# Designing an antibody Fv against the protease Prp

An arginine near the end of the target chain, set in a strand and approached by both antibody chains, marks this site. The target is the ribosomal processing cysteine protease Prp from Erysipelotrichaceae. All structures and binding changes here come from a computational model, and none has been observed experimentally.

Target sequence: MIYVYLNQKDRQIGSVKITGHADSTTETLDLVCAEVSAVSVGILNAIDTLCEGSCLIQMESGFVSIEVQSNSDTLQIILKTLVIQLETIINTNKKYIKMIRREV

Starting Fv: VH: EVQLVESGGGLVQPGGSLRLSCAASEITKGPDELRWVRQAPGKGLEWVSDINDSGNGVYADSVKGRFSISRDNSKNTMYLQMSDLRAEDTAVYYCARDNHEEFFGADVWGQGTTVTVSS VL: DIQMTQSPASLSASVGDRVTISCQASQDIDDVLNWYQHKPGRAPKLLIFDDDNLHTGVPSRFSGSGSGTHFTLTISSLQPEDIATYYCLQLYYTPLTFGGGTKVEIK

Co-folded model of the target and the binder:
Amino acid sequence: MIYVYLNQKDRQIGSVKITGHADSTTETLDLVCAEVSAVSVGILNAIDTLCEGSCLIQMESGFVSIEVQSNSDTLQIILKTLVIQLETIINTNKKYIKMIRREV
Amino acid sequence: EVQLVESGGGLVQPGGSLRLSCAASEITKGPDELRWVRQAPGKGLEWVSDINDSGNGVYADSVKGRFSISRDNSKNTMYLQMSDLRAEDTAVYYCARDNHEEFFGADVWGQGTTVTVSS
Amino acid sequence: DIQMTQSPASLSASVGDRVTISCQASQDIDDVLNWYQHKPGRAPKLLIFDDDNLHTGVPSRFSGSGSGTHFTLTISSLQPEDIATYYCLQLYYTPLTFGGGTKVEIK
């Protein structure tokens, strides 16, 4: 099971954490893990390129953590794009990936 | 296996303060949420507050502004600072851990600590 | 806030009976719903996570099902040790909300 943990305040993203996308013995879960990994890496590269130094980033096998340190409108657009992409994956893979939402 | 032990409950006057503690037997690996849930006499379970591994707390509307959740990862301990206590805060308070690893749903609970707010 | 309407509030059944408890969410919660068993003087116990996943060590007579806004906990053959109050909890969005509970007794 892949979990996406979204922490928000006033519709602004404070953090995104993703777990469980490295463990798979099932072909379908392998595909979902690959989709989540591709989207996550792409967004991390976008943050590094367009908003360098804005986030505390941790990345390990099956774990990604993005914590906002210096917010901007550009960063929020990038993070909202990540959330929309993850929601797109969730809508067709509800058995394998879930989003957990926390509003301050 | 992880064990959680609450402490700090007791009898307090309305408007008073208490600090609850929840000590964990082991360091949590990976992301988690620590949770306070309460049960008033004759009532069901009610969520009070969560705190994530980054220290971000969220609260039920009934306690927001009066309660403050915190954690000290060096001591494997979570706290609930309760202020401006009211009669409706009388309950057994449980702490729980929600481990956010790929084996999600392994929920660990303490046995509870009793808070009584009496005028 | 997401409201969880749990029914019935209480029930009484015989040993061996099939028991069904329901929770209705006020909006789609993406099946992010757990079931707990709570016995007086004890800590609550996780039975079912994410709608239909049986937690380790829970007897197979317990099962969860449902989707979207309507969820059920089923006990296929009620046993004396199943006397408890049962709660659903949605963990999808803040604030986290429990159902009102279902007290299960033996006739």

That arginine is Arg102. Target residues have no prefix, while H: and L: mark the binder's heavy and light chains, each numbered sequentially. Every mutant is made from the running best and compared with it.

1. What happens on changing L:Thr94 to Leu, in CDR-L3, where the threonine hydrogen-bonds to the backbone of Arg101 and Glu103 and packs against Glu103? The substitution is predicted to be strongly deleterious. No reliable bound structure emerges. Leucine is larger and has no hydroxyl, so it probably fits poorly against this polar backbone.

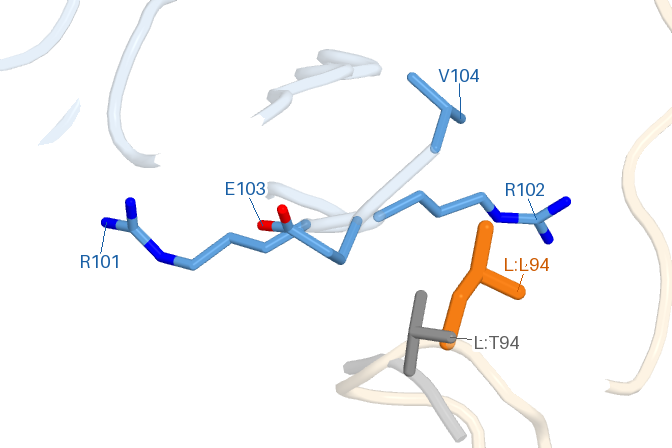
L:Thr94 to Leu beside Arg101 through Val104, with the old side chain gray, the new one orange and target residues blue. The close-ups each come from a single predicted structure, whose polar contacts are dashed; the text goes by what most predictions agree on, which may be fewer bonds.

2. How about L:Tyr92 to Gln, where the tyrosine rests on Arg101 and hydrogen-bonds to it, including backbone to backbone? This is predicted to be neutral. Glutamine keeps the backbone pairing and bonds to the main chain of Met99 and Arg101, though some neighboring contacts lapse. The ring appears dispensable.

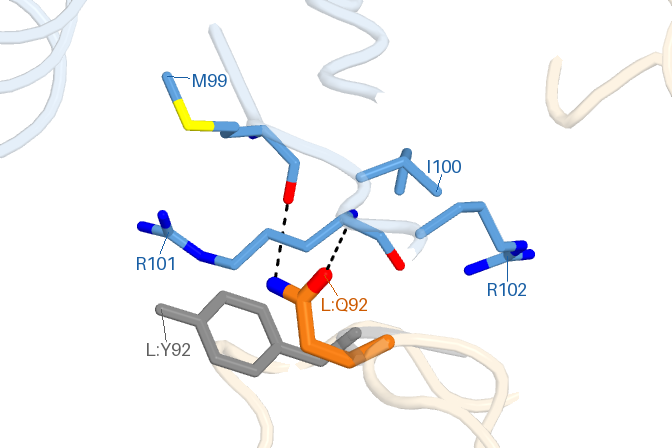
L:Tyr92 to Gln near Met99 through Arg102.

3. What follows from H:Asp50 to Arg, at a CDR-H2 position that only grazes Arg102? The mutant is a far poorer predicted binder. The model cannot place it with confidence. A long, positive side chain probably both crowds and repels Arg102.

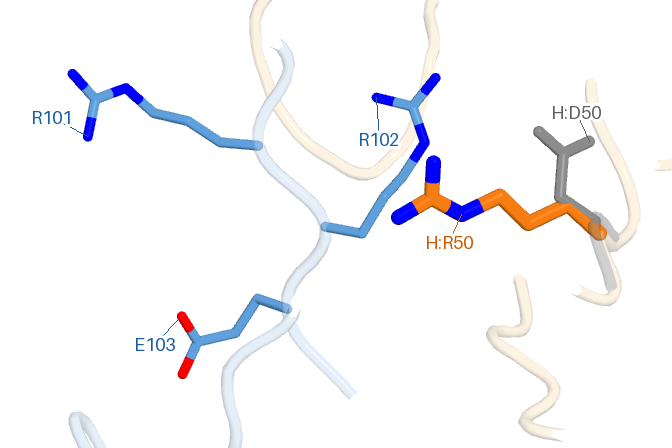
H:Asp50 to Arg, overlaid on the earlier pose, near Arg101, Arg102 and Glu103.

4. And H:Asp53 to Arg, in the same loop, where the aspartate forms a salt bridge with Lys17? The predicted effect is severely deleterious. No dependable pose is found, plausibly because attraction to the lysine turns into repulsion.

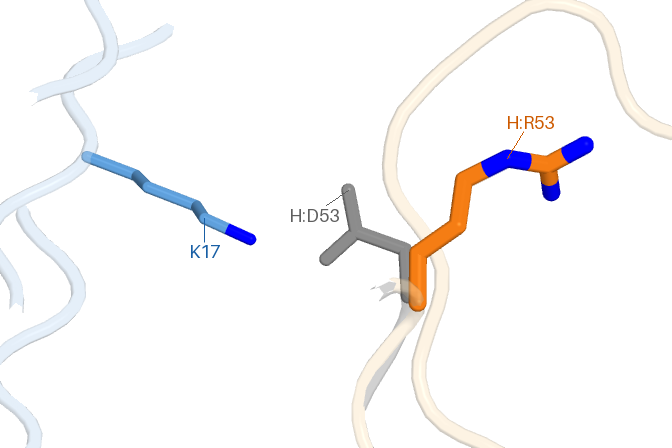
H:Asp53 to Arg, overlaid on the earlier pose, beside Lys17.

5. What does L:Tyr93 to Asn do, given that the tyrosine packs against Arg101 and hydrogen-bonds to Glu103? It yields a better predicted binder, which becomes the running best. Asparagine still touches Arg101, while H:Pro31 reaches Tyr5, H:Asn52 bonds to Asn7 and H:Glu101 bonds to Thr19. Shedding the bulky ring may let the heavy chain settle differently.

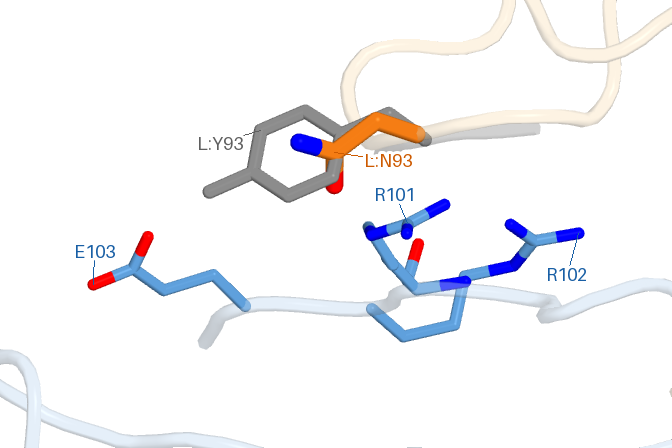
L:Tyr93 to Asn near Arg101, Arg102 and Glu103.

6. What of H:Asn52 to Thr, in CDR-H2, where the asparagine now hydrogen-bonds to Asn7? It is predicted to be highly deleterious. Threonine scarcely reaches Asn7, and the new contacts with Tyr5 and Thr19 disappear, although H:Asp50 gains a salt bridge to Arg102. A shorter, branched side chain may disturb how the loop sits.

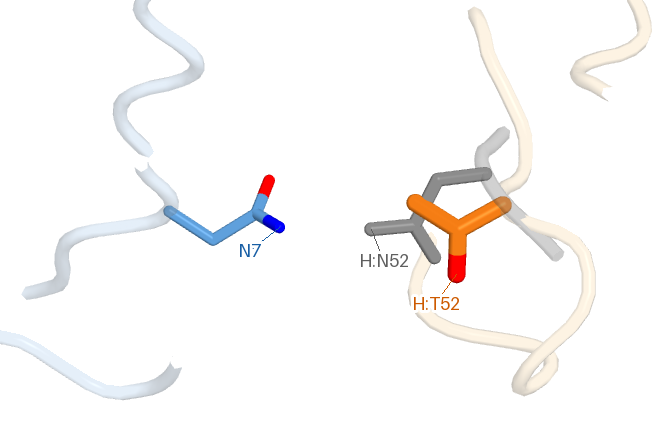
H:Asn52 to Thr beside Asn7.

7. How does H:Phe104 to Pro fare, in CDR-H3, where the phenylalanine began against Tyr3 but has no stable contact in the running best? The substitution is predicted to be beneficial and is carried forward. Proline packs against Tyr3 and Ile100, H:Phe103 joins it on Tyr3, and L:Asp50 forms a salt bridge with Lys98, though the H:Asn52 bond to Asn7 goes. The compact ring probably suits this hydrophobic patch and may stiffen the loop.

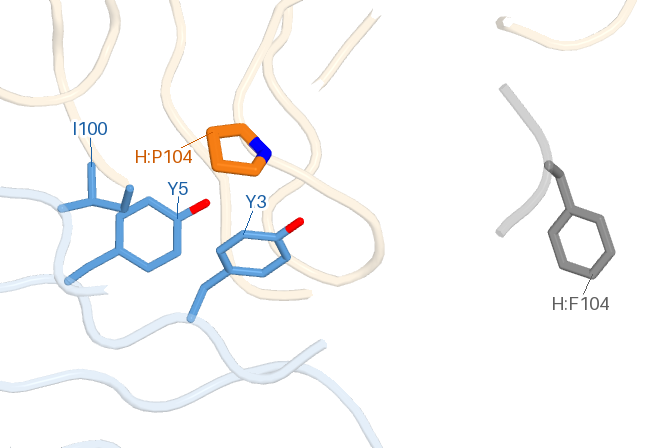
H:Phe104 to Pro, with the old binder overlaid on the new pose, near Tyr3, Tyr5 and Ile100.

8. What comes of L:Asp50 to Arg, in CDR-L2, where the aspartate hydrogen-bonds to Tyr3, pairs with the charge of Lys98 and packs against both? This is a much poorer predicted binder. Its placement on the target is uncertain. Arginine presumably repels Lys98 and cannot accept the tyrosine's hydrogen bond.

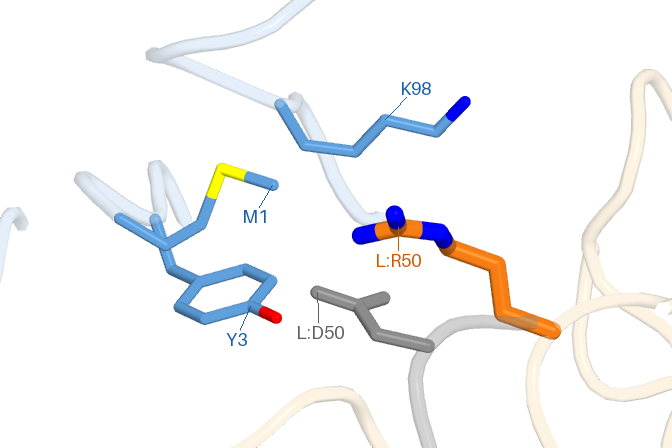
L:Asp50 to Arg near Met1, Tyr3 and Lys98.

9. What about H:Pro31 to Val, in CDR-H1, where the proline lies against Phe63? The change is predicted to be deleterious. Valine still touches Phe63 and CDR-H2 gains contacts with Arg102, but hydrogen bonds from H:Ser54 to Lys17 and from L:Asp30 to Lys98 are lost. Proline may hold a loop shape that positions the wider interface.

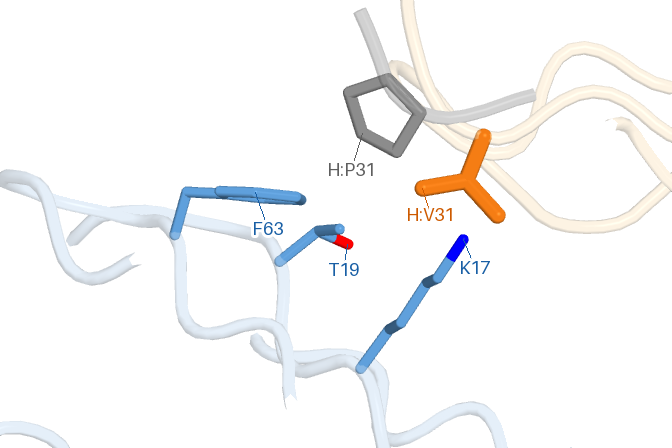
H:Pro31 to Val near Lys17, Thr19 and Phe63.

10. What results from L:Asn93 to His, now that the asparagine both touches Arg101 and bonds to Glu103? Predicted binding is essentially unchanged, so asparagine stays. Histidine keeps the Arg101 contact without the Glu103 bond, suggesting that this bond contributes little.

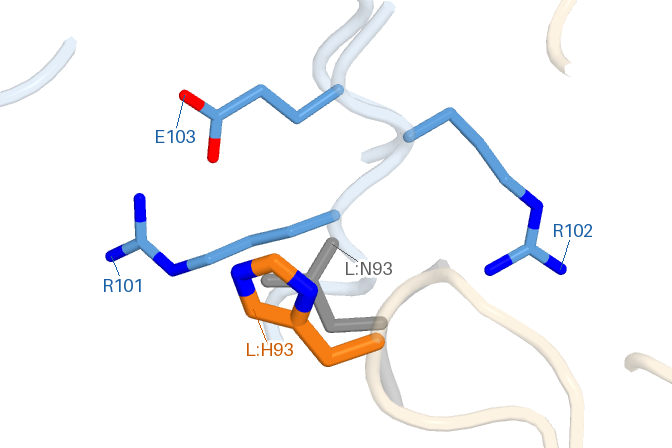
L:Asn93 to His near Arg101, Arg102 and Glu103.

11. Where does H:Pro104 to Ile lead, with the proline resting on Tyr3 and Ile100? It gives a poorer predicted binder. Isoleucine touches the same residues, but H:Phe103 leaves Tyr3. Proline's contribution therefore seems to include shaping the loop.

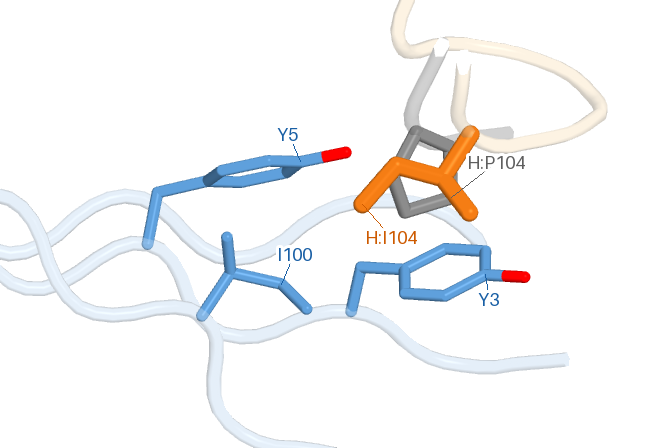
H:Pro104 to Ile near Tyr3, Tyr5 and Ile100.

12. What is the effect of H:Asp50 to Glu, where the aspartate still only brushes Arg102? It is predicted to be strongly deleterious. Glutamate does form a salt bridge with Arg102, so the contacts do not explain the loss. Since arginine also fares badly here, space may be too tight for a longer side chain of either charge.

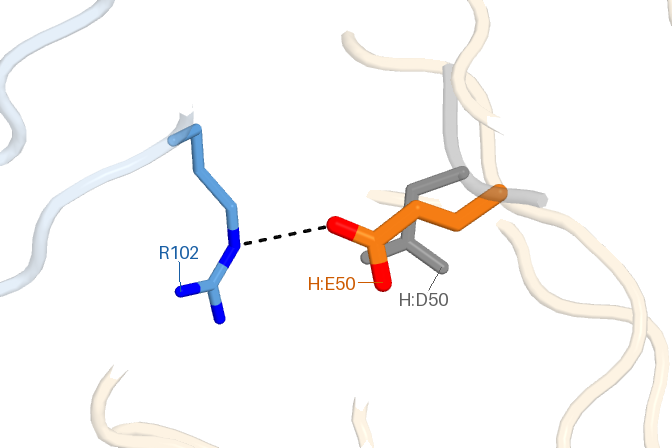
H:Asp50 to Glu beside Arg102.

13. And L:Leu91 to Glu, at a CDR-L3 position whose backbone hydrogen-bonds to Arg102? The prediction is neutral, and leucine remains. Glutamate keeps that bond and adds a salt bridge to Arg102, while H:Asn52 bonds to Asn7 and Ser15. The cost of stripping water from the carboxylate may cancel these gains.

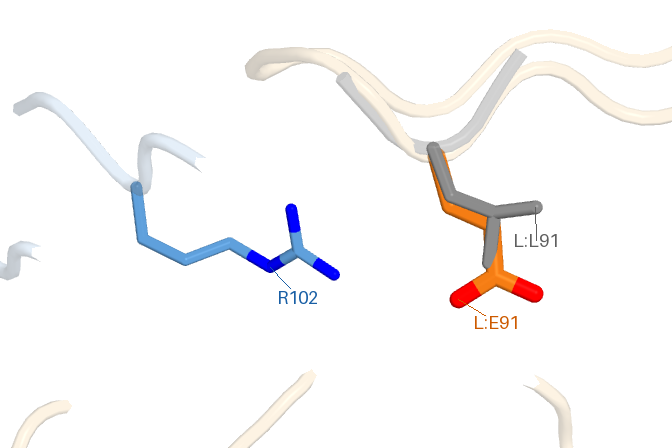
L:Leu91 to Glu beside Arg102.

14. How does H:Pro31 to Ile turn out, again replacing the proline on Phe63? The mutant is a far poorer predicted binder. Isoleucine makes no lasting target contact, and the bonds to Lys17 and Lys98 that valine lost vanish here too. Loop geometry probably matters more than hydrophobic bulk.

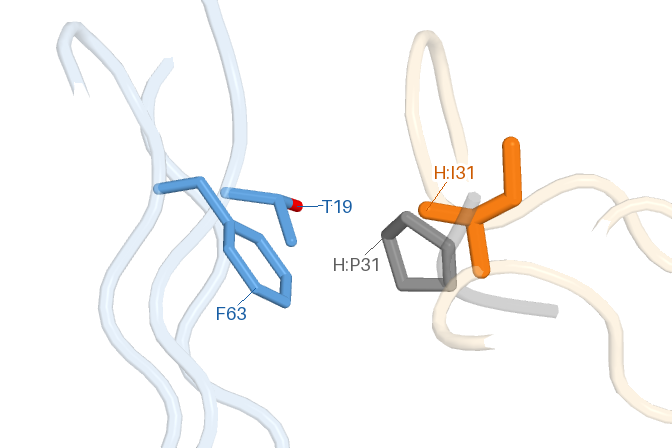
H:Pro31 to Ile near Thr19 and Phe63.

15. What happens with L:Asp30 to Tyr, in CDR-L1, where the aspartate has a backbone hydrogen bond with Lys98? The substitution is predicted to be neutral and is not kept. Tyrosine packs against Lys94 instead, and L:Tyr92 reaches Met99, apparently an even trade.

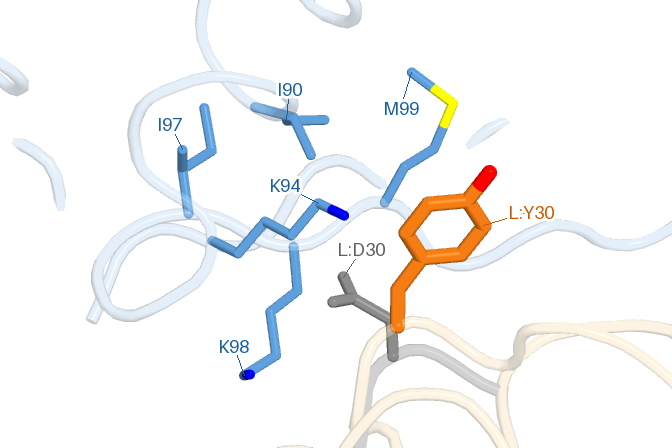
L:Asp30 to Tyr near Ile90, Lys94, Ile97, Lys98 and Met99.

16. What of L:Tyr92 to Leu, where the tyrosine still packs against Arg101 and bonds to it through side chain and backbone? This is predicted to be beneficial and becomes the running best. Leucine retains only the backbone pairing. Elsewhere H:Asp50 forms a salt bridge with Arg102 and H:Asn52 bonds to Asn7 and Ser15, while some packing on Tyr3, Lys98 and Ile100 is lost. A compact nonpolar residue may seat the Fv better than tyrosine or glutamine, though the contacts leave the cause unclear.

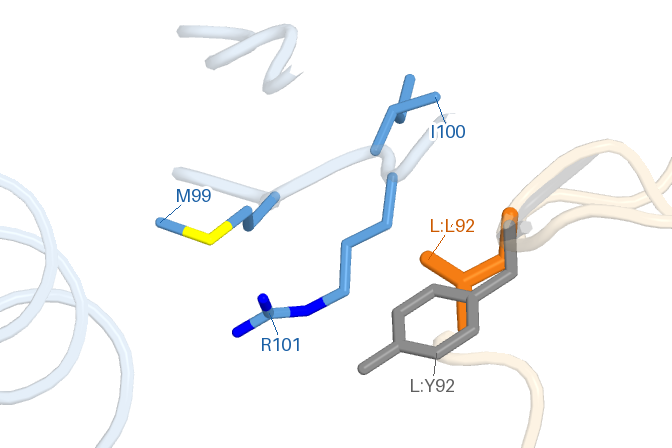
L:Tyr92 to Leu near Met99, Ile100 and Arg101.

17. What does L:Asn93 to Lys do, with the asparagine now only skimming Arg101 and Arg102? The predicted effect is neutral, so asparagine is retained. Lysine packs against Arg101, while L:Leu96 loses touch with Arg102. This position seems to tolerate varied polar side chains, even a positive one.

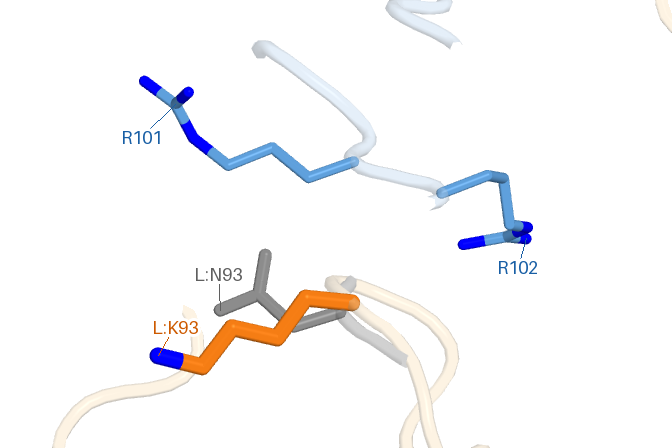
L:Asn93 to Lys near Arg101 and Arg102.

The overall best is mutant 16, which combines L:Tyr93 to Asn, H:Phe104 to Pro and L:Tyr92 to Leu. It is a far better predicted binder than the starting Fv, and its interface is modelled with confidence.

Final Fv: VH: EVQLVESGGGLVQPGGSLRLSCAASEITKGPDELRWVRQAPGKGLEWVSDINDSGNGVYADSVKGRFSISRDNSKNTMYLQMSDLRAEDTAVYYCARDNHEEFPGADVWGQGTTVTVSS VL: DIQMTQSPASLSASVGDRVTISCQASQDIDDVLNWYQHKPGRAPKLLIFDDDNLHTGVPSRFSGSGSGTHFTLTISSLQPEDIATYYCLQLLNTPLTFGGGTKVEIK

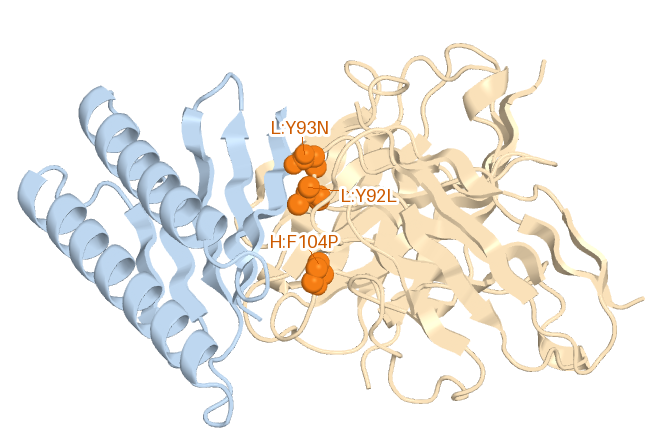
The final complex, with the target pale blue, the binder pale orange and side chains that differ from the start as orange spheres.

So what does this target want? The predictions favor a CDR-L3 that pairs its backbone with the target's last strand, with a small hydroxyl-bearing threonine at L:94, leucine at L:92 and a polar residue such as asparagine at L:93. They favor acids facing the target's basic residues: H:Glu33 and H:Asp50 at Arg102, H:Asp53 at Lys17, and L:Asp50 at Lys98. H:Asn52 supplies an amide for Asn7 and Ser15, while H:Pro31 packs on Phe63 and H:Pro104 on Tyr3 and Ile100.

The predictions argue against arginine in place of those aspartates, a longer side chain at H:50, threonine at H:52, leucine at L:94 and branched aliphatic replacements for either proline. An added salt bridge does not by itself assure better predicted binding, and the favored substitutions all replace a large aromatic side chain with a smaller one.